# Reshaping a nanobody against thymidylate kinase

The target is thymidylate kinase from aphids (Aphidomorpha), an enzyme that phosphorylates dTMP to supply DNA synthesis. The site comprises its C-terminal helix, the end of another helix, a neighboring strand and nearby loops.

Target sequence: MTKSIMRGALIVLEGCDRSGKTTQSTKLVEALNKLNIPAKKISFPDRSTPIGSIINDYLSRKIELPDRSVHLLFSANRWELESEIRKQIEAGVTLIVDRYSYSGVVFTSAKQCIDFKWCCGPENGLPKPDLVMFLKLSSEEMAKRSGFGDERYENVEFQNKVDKNYDRFTNENFIQINAAQDISTLTNNLLNKVLTTIDFVKNKELDELVFN

Starting binder, a 125-residue nanobody: EVQLLESGGGLVQPGGSLRLSCAASGFLSDNDILSWVRQAPGKGPEWVSGIEVSSGYPYYARSVKGRFTISRDNSKNTLYLQMNSLRAEDTAVYYCARLTPVVRGGRVNLEADYRGQGTLVTVSS

Modelled complex:
Amino acid sequence: MTKSIMRGALIVLEGCDRSGKTTQSTKLVEALNKLNIPAKKISFPDRSTPIGSIINDYLSRKIELPDRSVHLLFSANRWELESEIRKQIEAGVTLIVDRYSYSGVVFTSAKQCIDFKWCCGPENGLPKPDLVMFLKLSSEEMAKRSGFGDERYENVEFQNKVDKNYDRFTNENFIQINAAQDISTLTNNLLNKVLTTIDFVKNKELDELVFN
Amino acid sequence: EVQLLESGGGLVQPGGSLRLSCAASGFLSDNDILSWVRQAPGKGPEWVSGIEVSSGYPYYARSVKGRFTISRDNSKNTLYLQMNSLRAEDTAVYYCARLTPVVRGGRVNLEADYRGQGTLVTVSS
């Protein structure tokens, strides 16, 4: 007799601003729940925590912080949710996570003079995603999309640097997805990969992240 | 039209090795998962291993992890299963299959939407 509850999958969406991550993460959760598959969305940074409030002030340009300090705050913000992530996954809930450790590393390393390996260190030991889907846009497609805001990092030049730094990730569970598709077609393609991942991992333990 | 053709089965002693091949023609999309499914006499089908066409990411059933290796030659559209340290319980007809996620009652199971005729593997002294 197998147990009645199998674990959910930890799914991460990555990509530059305007790649459609927020739209797609929301639609994926909706589609999964419509299929009676328990799913929830998590976004990083989580601005609702005490650490998240400091991050929000930094991103809104209300305060300035040294680059290494702010990197560690983003990492700490992910660690604030570590046990909740494990709890939800073990309870059979699939988590669709809008940005994760990969964002932390690529955003900091896009600023000059910070060692890539140092950026990775604080992330080691967090729950390892079962699948990372990187929503890729060309520089031309990024430039066509309007609506960049006033927050720190919200400019095309910086986002191009960030996009290039994602090329450093060559893990088997890190896949690039062409984001220049209509919303519904992209959602269906992503959903099929999520469903497949849920089945493959349902009887496996959740791994720990190692960025060496 | 889609065709899957398995080969490489045979009789082998416990502890031995075999390599199964599956020639695929006429299909492949970024979302396809090519797999090996086996069926022992008197039992239902058991998924063994699968590989994502788009990424090459491999998956293994717990019963074969560490002993079997799935791979794919993209240039020849051929799927392989290297089977090492074979045991009597590995005796089965092995099918190459294309899998589709099926959701019933909030549960996801990968089910074959197409498979070949199979190749028999017998592990016996």
């Amino acid at each position: 007799m197998t147990k009645s509850i199998m674990r959910g999958a930890l799914i991460v969406l990555e990509g530059c601003d305007r790649s459609g991550k927020t739209t797609q993460s929301t639609k994926l959760v909706e589609a999964l729940n419509k299929l009676n598959i328990p799913a929830k969305k998590i976004s990083f940074p989580d601005r609702s925590t005490p650490i998240g409030s400091i991050i929000n002030d930094y991103l809104s340009r209300k305060i300035e912080l040294p680059d290494r300090s702010v990197h560690l705050l983003f990492s700490a913000n992910r660690w604030e949710l570590e046990s909740e992530i494990r709890k939800q996954i073990e309870a059979g809930v699939t988590l669709i996570v809008d940005r994760y450790s990969y964002s932390g590393v690529v955003f900091t390393s896009a600023k000059q003079c910070i060692d890539f390996k140092w950026c990775c260190g604080p992330e080691n030991g967090l729950p390892k995603p079962d699948l990372v889907m990187f929503l890729k846009l060309s520089s031309e497609e990024m430039a066509k999309r309007s609506g960049f805001g006033d927050e720190r990092y919200e400019n095309v030049e910086f986002q191009n640097k960030v996009d290039k730094n994602y090329d450093r990730f060559t893990n088997e569970n890190f896949i690039q997805i062409n984001a220049a598709q209509d919303i519904s077609t992209l959602t269906n393609n992503l959903l099929n990969k999520v469903l497949t991942t849920i089945d493959f991992v349902k009887n496996k333990e959740l791994d720990e992240l190692v960025f060496n | 039209e889609v065709q899957l053709l398995e080969s490489g089965g045979g009789l082998v002693q416990p502890g031995g090795s075999l390599r199964l091949s599956c020639a695929a023609s006429g299909f492949l999309s970024d979302n396809d998962i090519l797999s090996w499914v086996r069926q022992a006499p008197g039992k239902g089908p058991e998924w063994v291993s699968g590989i994502e066409v788009s990424s090459g990411y491999p998956y293994y059933a717990r019963s074969v992890k560490g002993r079997f290796t799935i791979s794919r030659d993209n240039s020849k559209n051929t799927l392989y299963l290297q089977m090492n340290s074979l045991r009597a319980e590995d005796t089965a007809v092995y099918y190459c299959a294309r899998l589709t996620p099926v959701v019933r009652g909030g549960r996801v199971n990968l089910e074959a939407d197409y498979r070949g005729q199979g190749t028999l593997v017998t592990v016996s002294s």

Every structure and outcome here is a computational prediction rather than a laboratory measurement. Numbering is sequential along each chain and follows no antibody scheme. All substitutions are in the binder, and each variant is compared with the parent sequence, the best design so far.

Initially, binder Trp47, Tyr59 and Leu110 gather around target Phe200. The binder's CDR3 loop covers target Leu35, Ile37, Leu195 and Ile198, and hydrogen-bonds to target Asp199 and Lys202.

## Around target Phe200, Lys202 and Ile37

The takeaway for p.Tyr57Asn with p.Tyr59Ser is that predicted binding deteriorates. In the parent's CDR2, Tyr57 grazes target Glu172 and Asn173, while Tyr59 rests against target Phe200. The variant has no reliable placement, perhaps because small polar side chains cover less surface than rings.

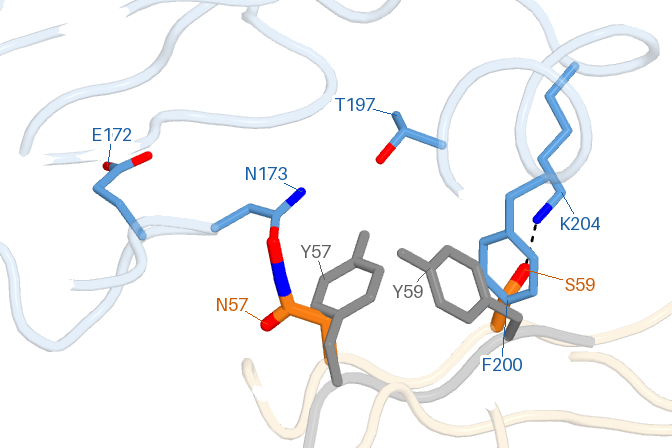
Substitutions p.Tyr57Asn and p.Tyr59Ser near target Glu172, Asn173 and Phe200, with old side chains gray, new ones orange and target residues blue. Here and below, any dashes link polar atoms that lie close in one sampled model; the discussion ignores those that don't recur across predictions.

The p.Gly106Asp variant is predicted to bind the target far worse. This CDR3 glycine only skims target Leu35, Asn36 and Ile37, yet replacing it leaves the binding geometry uncertain. The loop may need glycine's flexibility, or lack room for a charged side chain.

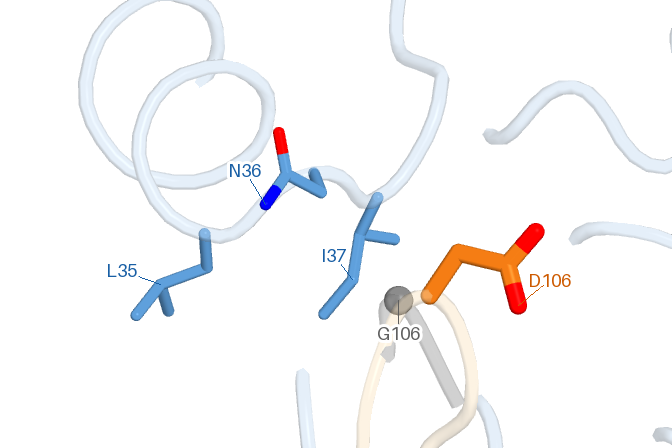
Substitution p.Gly106Asp beside target Leu35, Asn36 and Ile37.

Under p.Pro58Tyr and p.Asn109His, computed affinity hardly moves. Neither residue at CDR2 position 58 makes a lasting contact. In CDR3, His109 only brushes target Asp199 and Lys202, and the hydrogen bonds from binder Asn109 and Val108 to that lysine disappear. Those bonds seem dispensable here, unless Tyr58 compensates.

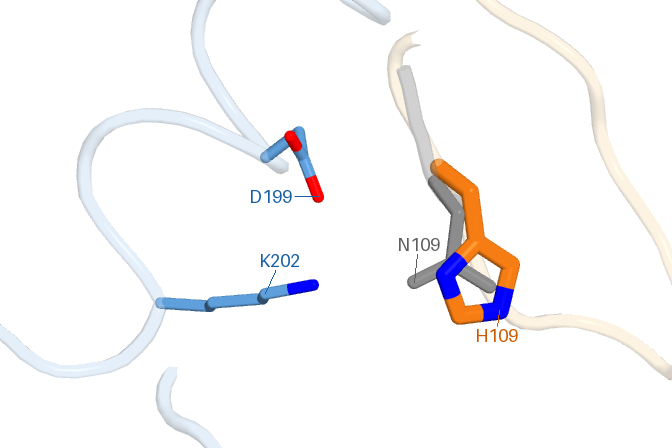
Substitution p.Asn109His beside target Asp199 and Lys202.

The thing to know about p.Tyr59Met is that it leaves the modelled binding strength about the same. Methionine takes over tyrosine's contact with target Phe200, suggesting that a nonpolar chain can stand in for the ring. Binder Asn31 gains a hydrogen bond to target Lys193, and binder Ser55 meets target Ile175, without evident benefit.

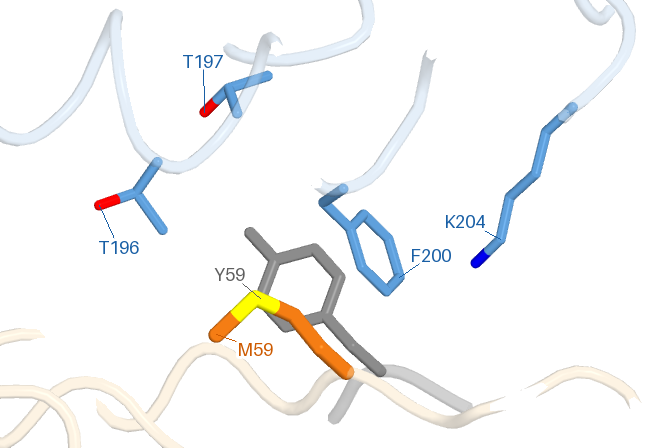
Substitution p.Tyr59Met near target Thr196 and Phe200.

Together, p.Arg107Gln and p.Asn109Asp are expected to leave the binder holding the target less tightly. In the parent's CDR3, Arg107 lightly touches target Ser4 and Met6, and Asn109 hydrogen-bonds to target Lys202. No dependable complex emerges for the variant. A more negative loop may sit poorly near target Asp199, though either substitution could be responsible. The starting design remains the parent sequence.

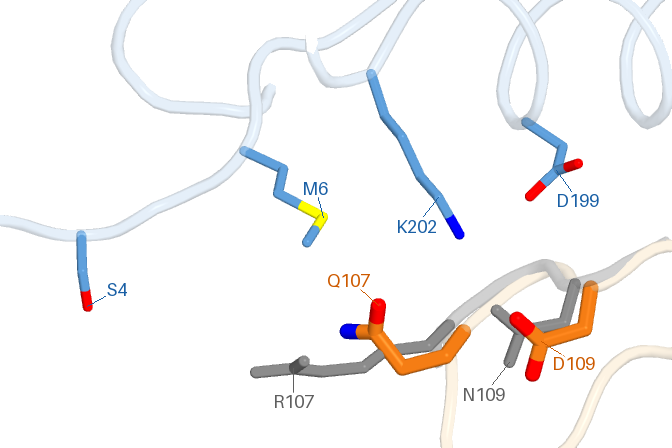
Substitutions p.Arg107Gln and p.Asn109Asp near target Ser4, Met6, Asp199 and Lys202.

## Along the target's C-terminal helix

For p.Glu52Phe with p.Ser55Asp, the predicted effect is strongly favorable for binding. Neither original CDR2 residue engages the target consistently. Now Phe52 lies against target Asn192, Lys193 and Thr196, and Asp55 forms a salt bridge with the same lysine. The pair plausibly suits lysine's two parts, with a ring for its hydrocarbon stem and a carboxylate for its charged tip. Both substitutions enter the parent sequence.

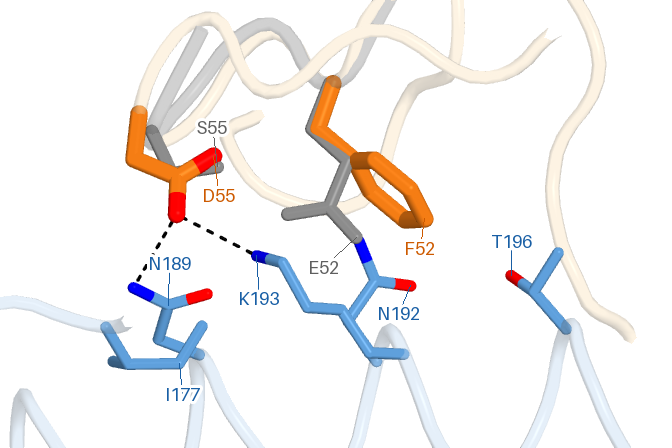
Substitutions p.Glu52Phe and p.Ser55Asp near target Asn192, Lys193 and Thr196, with the old binder laid onto the new pose.

With p.Phe52Ser and p.Val103Trp, the takeaway is that computed binding deteriorates sharply, and the binder cannot be placed with confidence. Serine removes the ring that lies along the target helix. Tryptophan may also be too bulky where CDR3's Val103 fits against target Leu35 and Ile37.

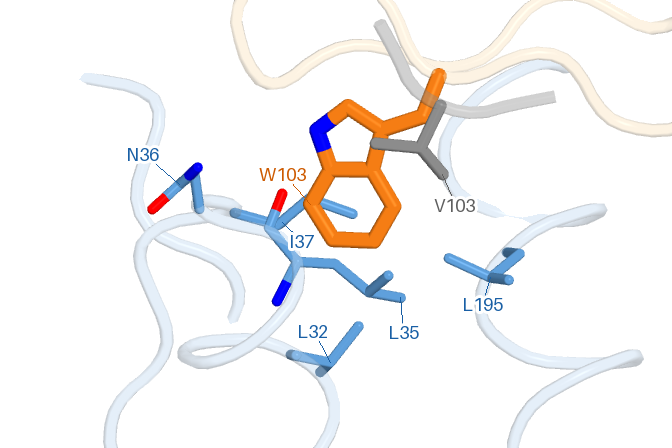
Substitution p.Val103Trp near target Leu35, Ile37 and Leu195, with the variant laid onto the parent's pose.

The variant carrying p.Phe52Gln and p.Asp55Asn is modelled as binding the target worse. The ring's helix contacts and the salt bridge to target Lys193 vanish, and the binder sits differently. Both new amides hydrogen-bond to target Asn173, and Asn55 also bonds to the backbone of target Phe174. These neutral bonds apparently cannot replace ring and charge together.

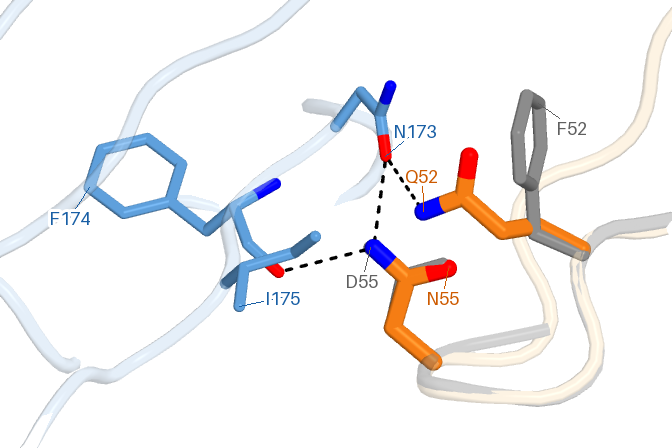
Substitutions p.Phe52Gln and p.Asp55Asn near target Asn173 and Phe174, with the old binder laid onto the new pose.

Under p.Ser54Glu and p.Val108His, predicted affinity moves steeply downward, with no trustworthy arrangement of the complex. In the parent, CDR2's Ser54 just reaches target Asn189 and Lys193. CDR3's Val108 nestles among target Ile37, Leu195 and Ile198, its backbone bonded to target Lys202. A larger, polar histidine probably suits that greasy patch poorly, although the glutamate may contribute.

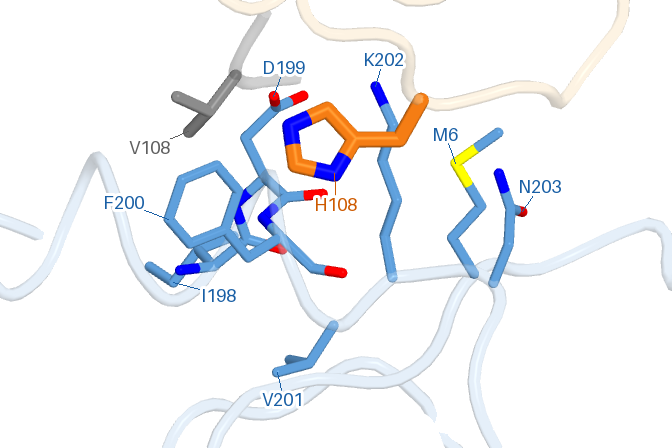
Substitution p.Val108His near target Ile198, Asp199 and Lys202, with the variant laid onto the parent's pose.

## The target strand at Ile175 and the adjoining helix

What to know about p.Tyr57Met is that it strengthens the predicted interaction. By this stage binder Tyr57 leans on target Ile175 and Lys193, and methionine keeps the same partners. The contacts alone do not explain the gain, though a flexible chain may fit better between strand and helix. Met57 joins the parent sequence.

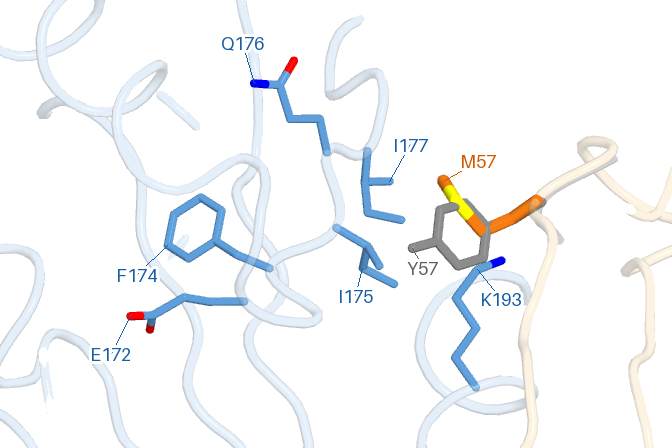
Substitution p.Tyr57Met near target Ile175, Ile177 and Lys193.

The pair p.Ser54Thr and p.Leu110Phe is expected to leave the binder attached far less tightly. Thr54, like serine, makes only glancing contacts. In CDR3, Leu110 sits against target Thr196, Asp199 and Phe200, whereas phenylalanine trades Phe200 for target Leu195 and loses the backbone hydrogen bond to Asp199. Despite some new contacts elsewhere, binder Pro101 and Val103 lose target Leu195, and binder Arg62 loses its salt bridge to target Asp207. The larger ring may be displacing its neighbors.

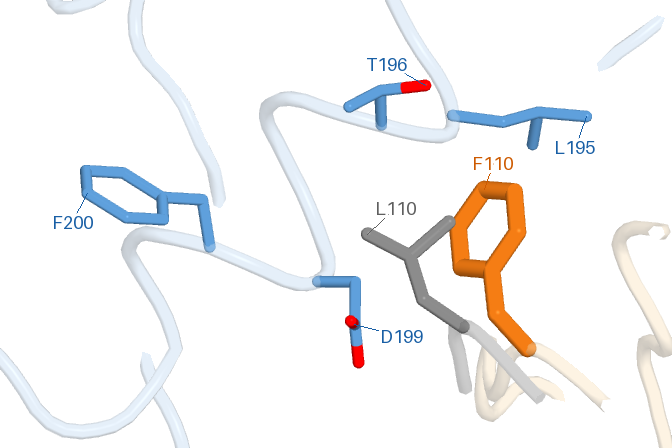
Substitution p.Leu110Phe among target Leu195, Thr196, Asp199 and Phe200.

For p.Met57Phe with p.Asn109Glu, the computed effect is unfavorable for binding. Phe57 keeps target Ile175 but lets go of target Lys193. Glu109 loses the hydrogen bond to target Lys202 and lies near the like-charged target Asp199. Either the rigid ring or the added charge could account for the decline.

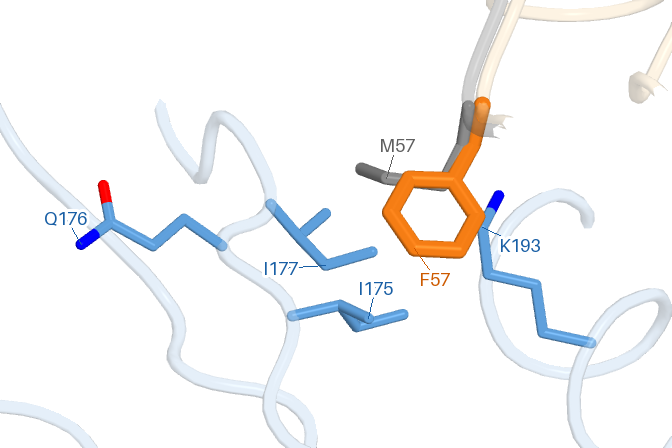
Substitution p.Met57Phe near target Ile175 and Lys193.

## Around target Asn189, Asn192 and Leu195

The takeaway for p.Asp30Asn is that predicted binding holds steady. Either residue at this CDR1 position merely grazes target Asn192, so the charge seems to matter little. The parent sequence keeps Asp30.

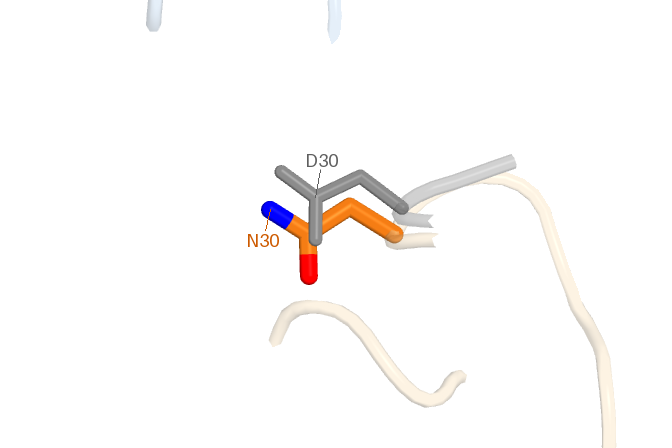
Substitution p.Asp30Asn, with no target residue close enough to draw.

The variant with p.Tyr59Leu and p.Pro101Ile is predicted to bind the target far better. Binder position 59 switches from target Phe200 to Ile175. In CDR3, Ile101 keeps proline's contact with target Leu195 and adds target Asn192. Elsewhere, the backbone of binder Asp30 hydrogen-bonds to that asparagine, while binder Asp55 and Met57 reach target Asn189 and Ile177, respectively. Branched nonpolar side chains may let the loops settle more snugly, though neither substitution can take sole credit. Both enter the parent sequence.

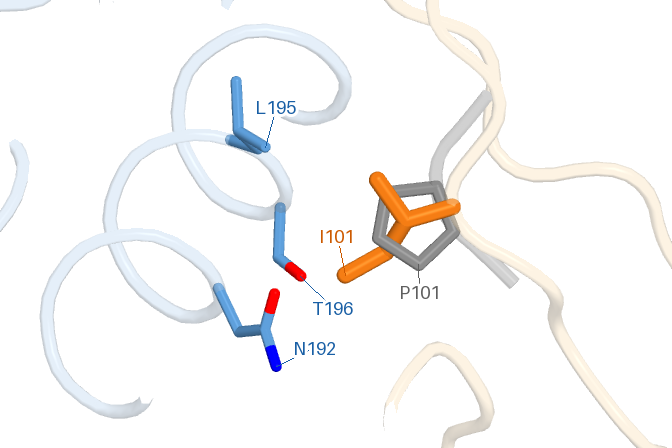
Substitution p.Pro101Ile near target Asn192, Leu195 and Thr196.

Under p.Ser54Pro and p.Arg107Glu, modelled affinity moves downward. Binder Ser54 now hydrogen-bonds to target Asn189, and proline, which has no donor, gives up that bond. Glu107 exchanges arginine's contact with target Met6 for a salt bridge to target Lys202. A new salt bridge thus need not outweigh the accompanying losses.

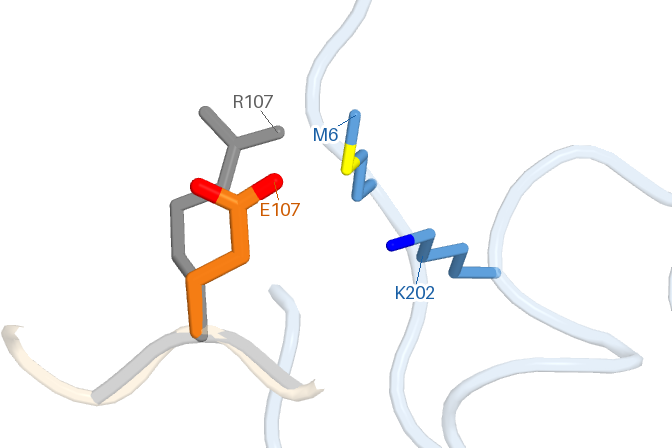
Substitution p.Arg107Glu near target Met6 and Lys202.

The thing to know about p.Ile33Ser with p.Asp55Thr is that the pair greatly weakens the predicted interaction. In CDR1, serine loses isoleucine's hold on target Thr196. Thr55 gives up aspartate's contact with target Asn189 and its salt bridge to target Lys193. Binder Met57 and Leu59 find additional partners, but binder Asp30 and Phe52 lose their links to target Asn192, as does Ser54 to target Asn189. This suggests a loosened grip on the helix, and the parent sequence stays unchanged.

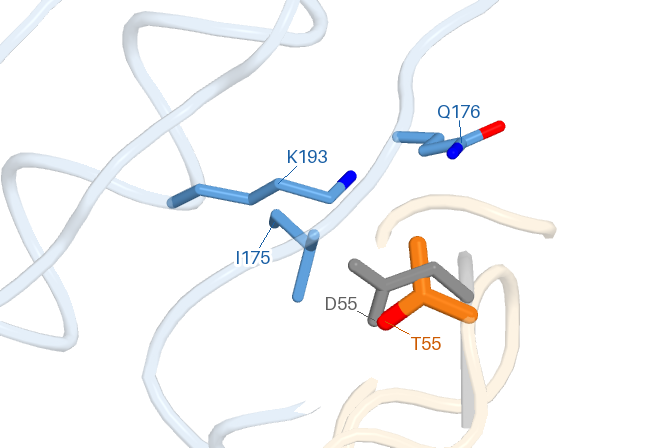
Substitution p.Asp55Thr near target Ile175, Gln176 and Lys193, with the old binder laid onto the new pose.

## The whole interface

The best design carries p.Glu52Phe, p.Ser55Asp, p.Tyr57Met, p.Tyr59Leu and p.Pro101Ile. Its interface is confidently modelled, and its predicted binding is far better than the starting design's.

Final sequence: EVQLLESGGGLVQPGGSLRLSCAASGFLSDNDILSWVRQAPGKGPEWVSGIFVSDGMPLYARSVKGRFTISRDNSKNTLYLQMNSLRAEDTAVYYCARLTIVVRGGRVNLEADYRGQGTLVTVSS

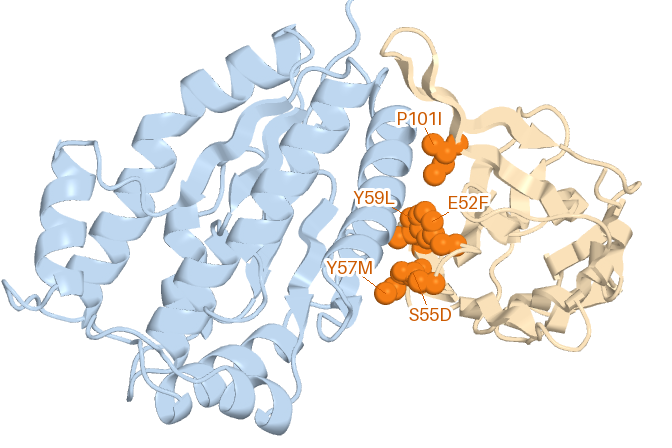
The final complex, with the target pale blue, the binder pale orange and side chains that differ from the start as orange spheres.

The predictions favor broad nonpolar coverage of the target's helix and strand, with a well-placed charge. In CDR2, that means aromatic Phe52 paired with acidic Asp55 at target Lys193, and flexible Met57 with aliphatic Leu59 at target Ile175. In CDR3, aliphatic side chains at 101, 103 and 108 surround target Leu195. Binder Leu110 and Trp47 cover target Phe200, binder Ile33 covers target Thr196, and the small, polar binder Ser54 bonds to target Asn189.

The predictions disfavor aspartate in place of binder Gly106. Less certainly, because these substitutions come in pairs, they also disfavor rings at binder positions 103, 108 and 110, acids at 107 and 109, and replacing Ile33, Phe52, Ser54 or Asp55.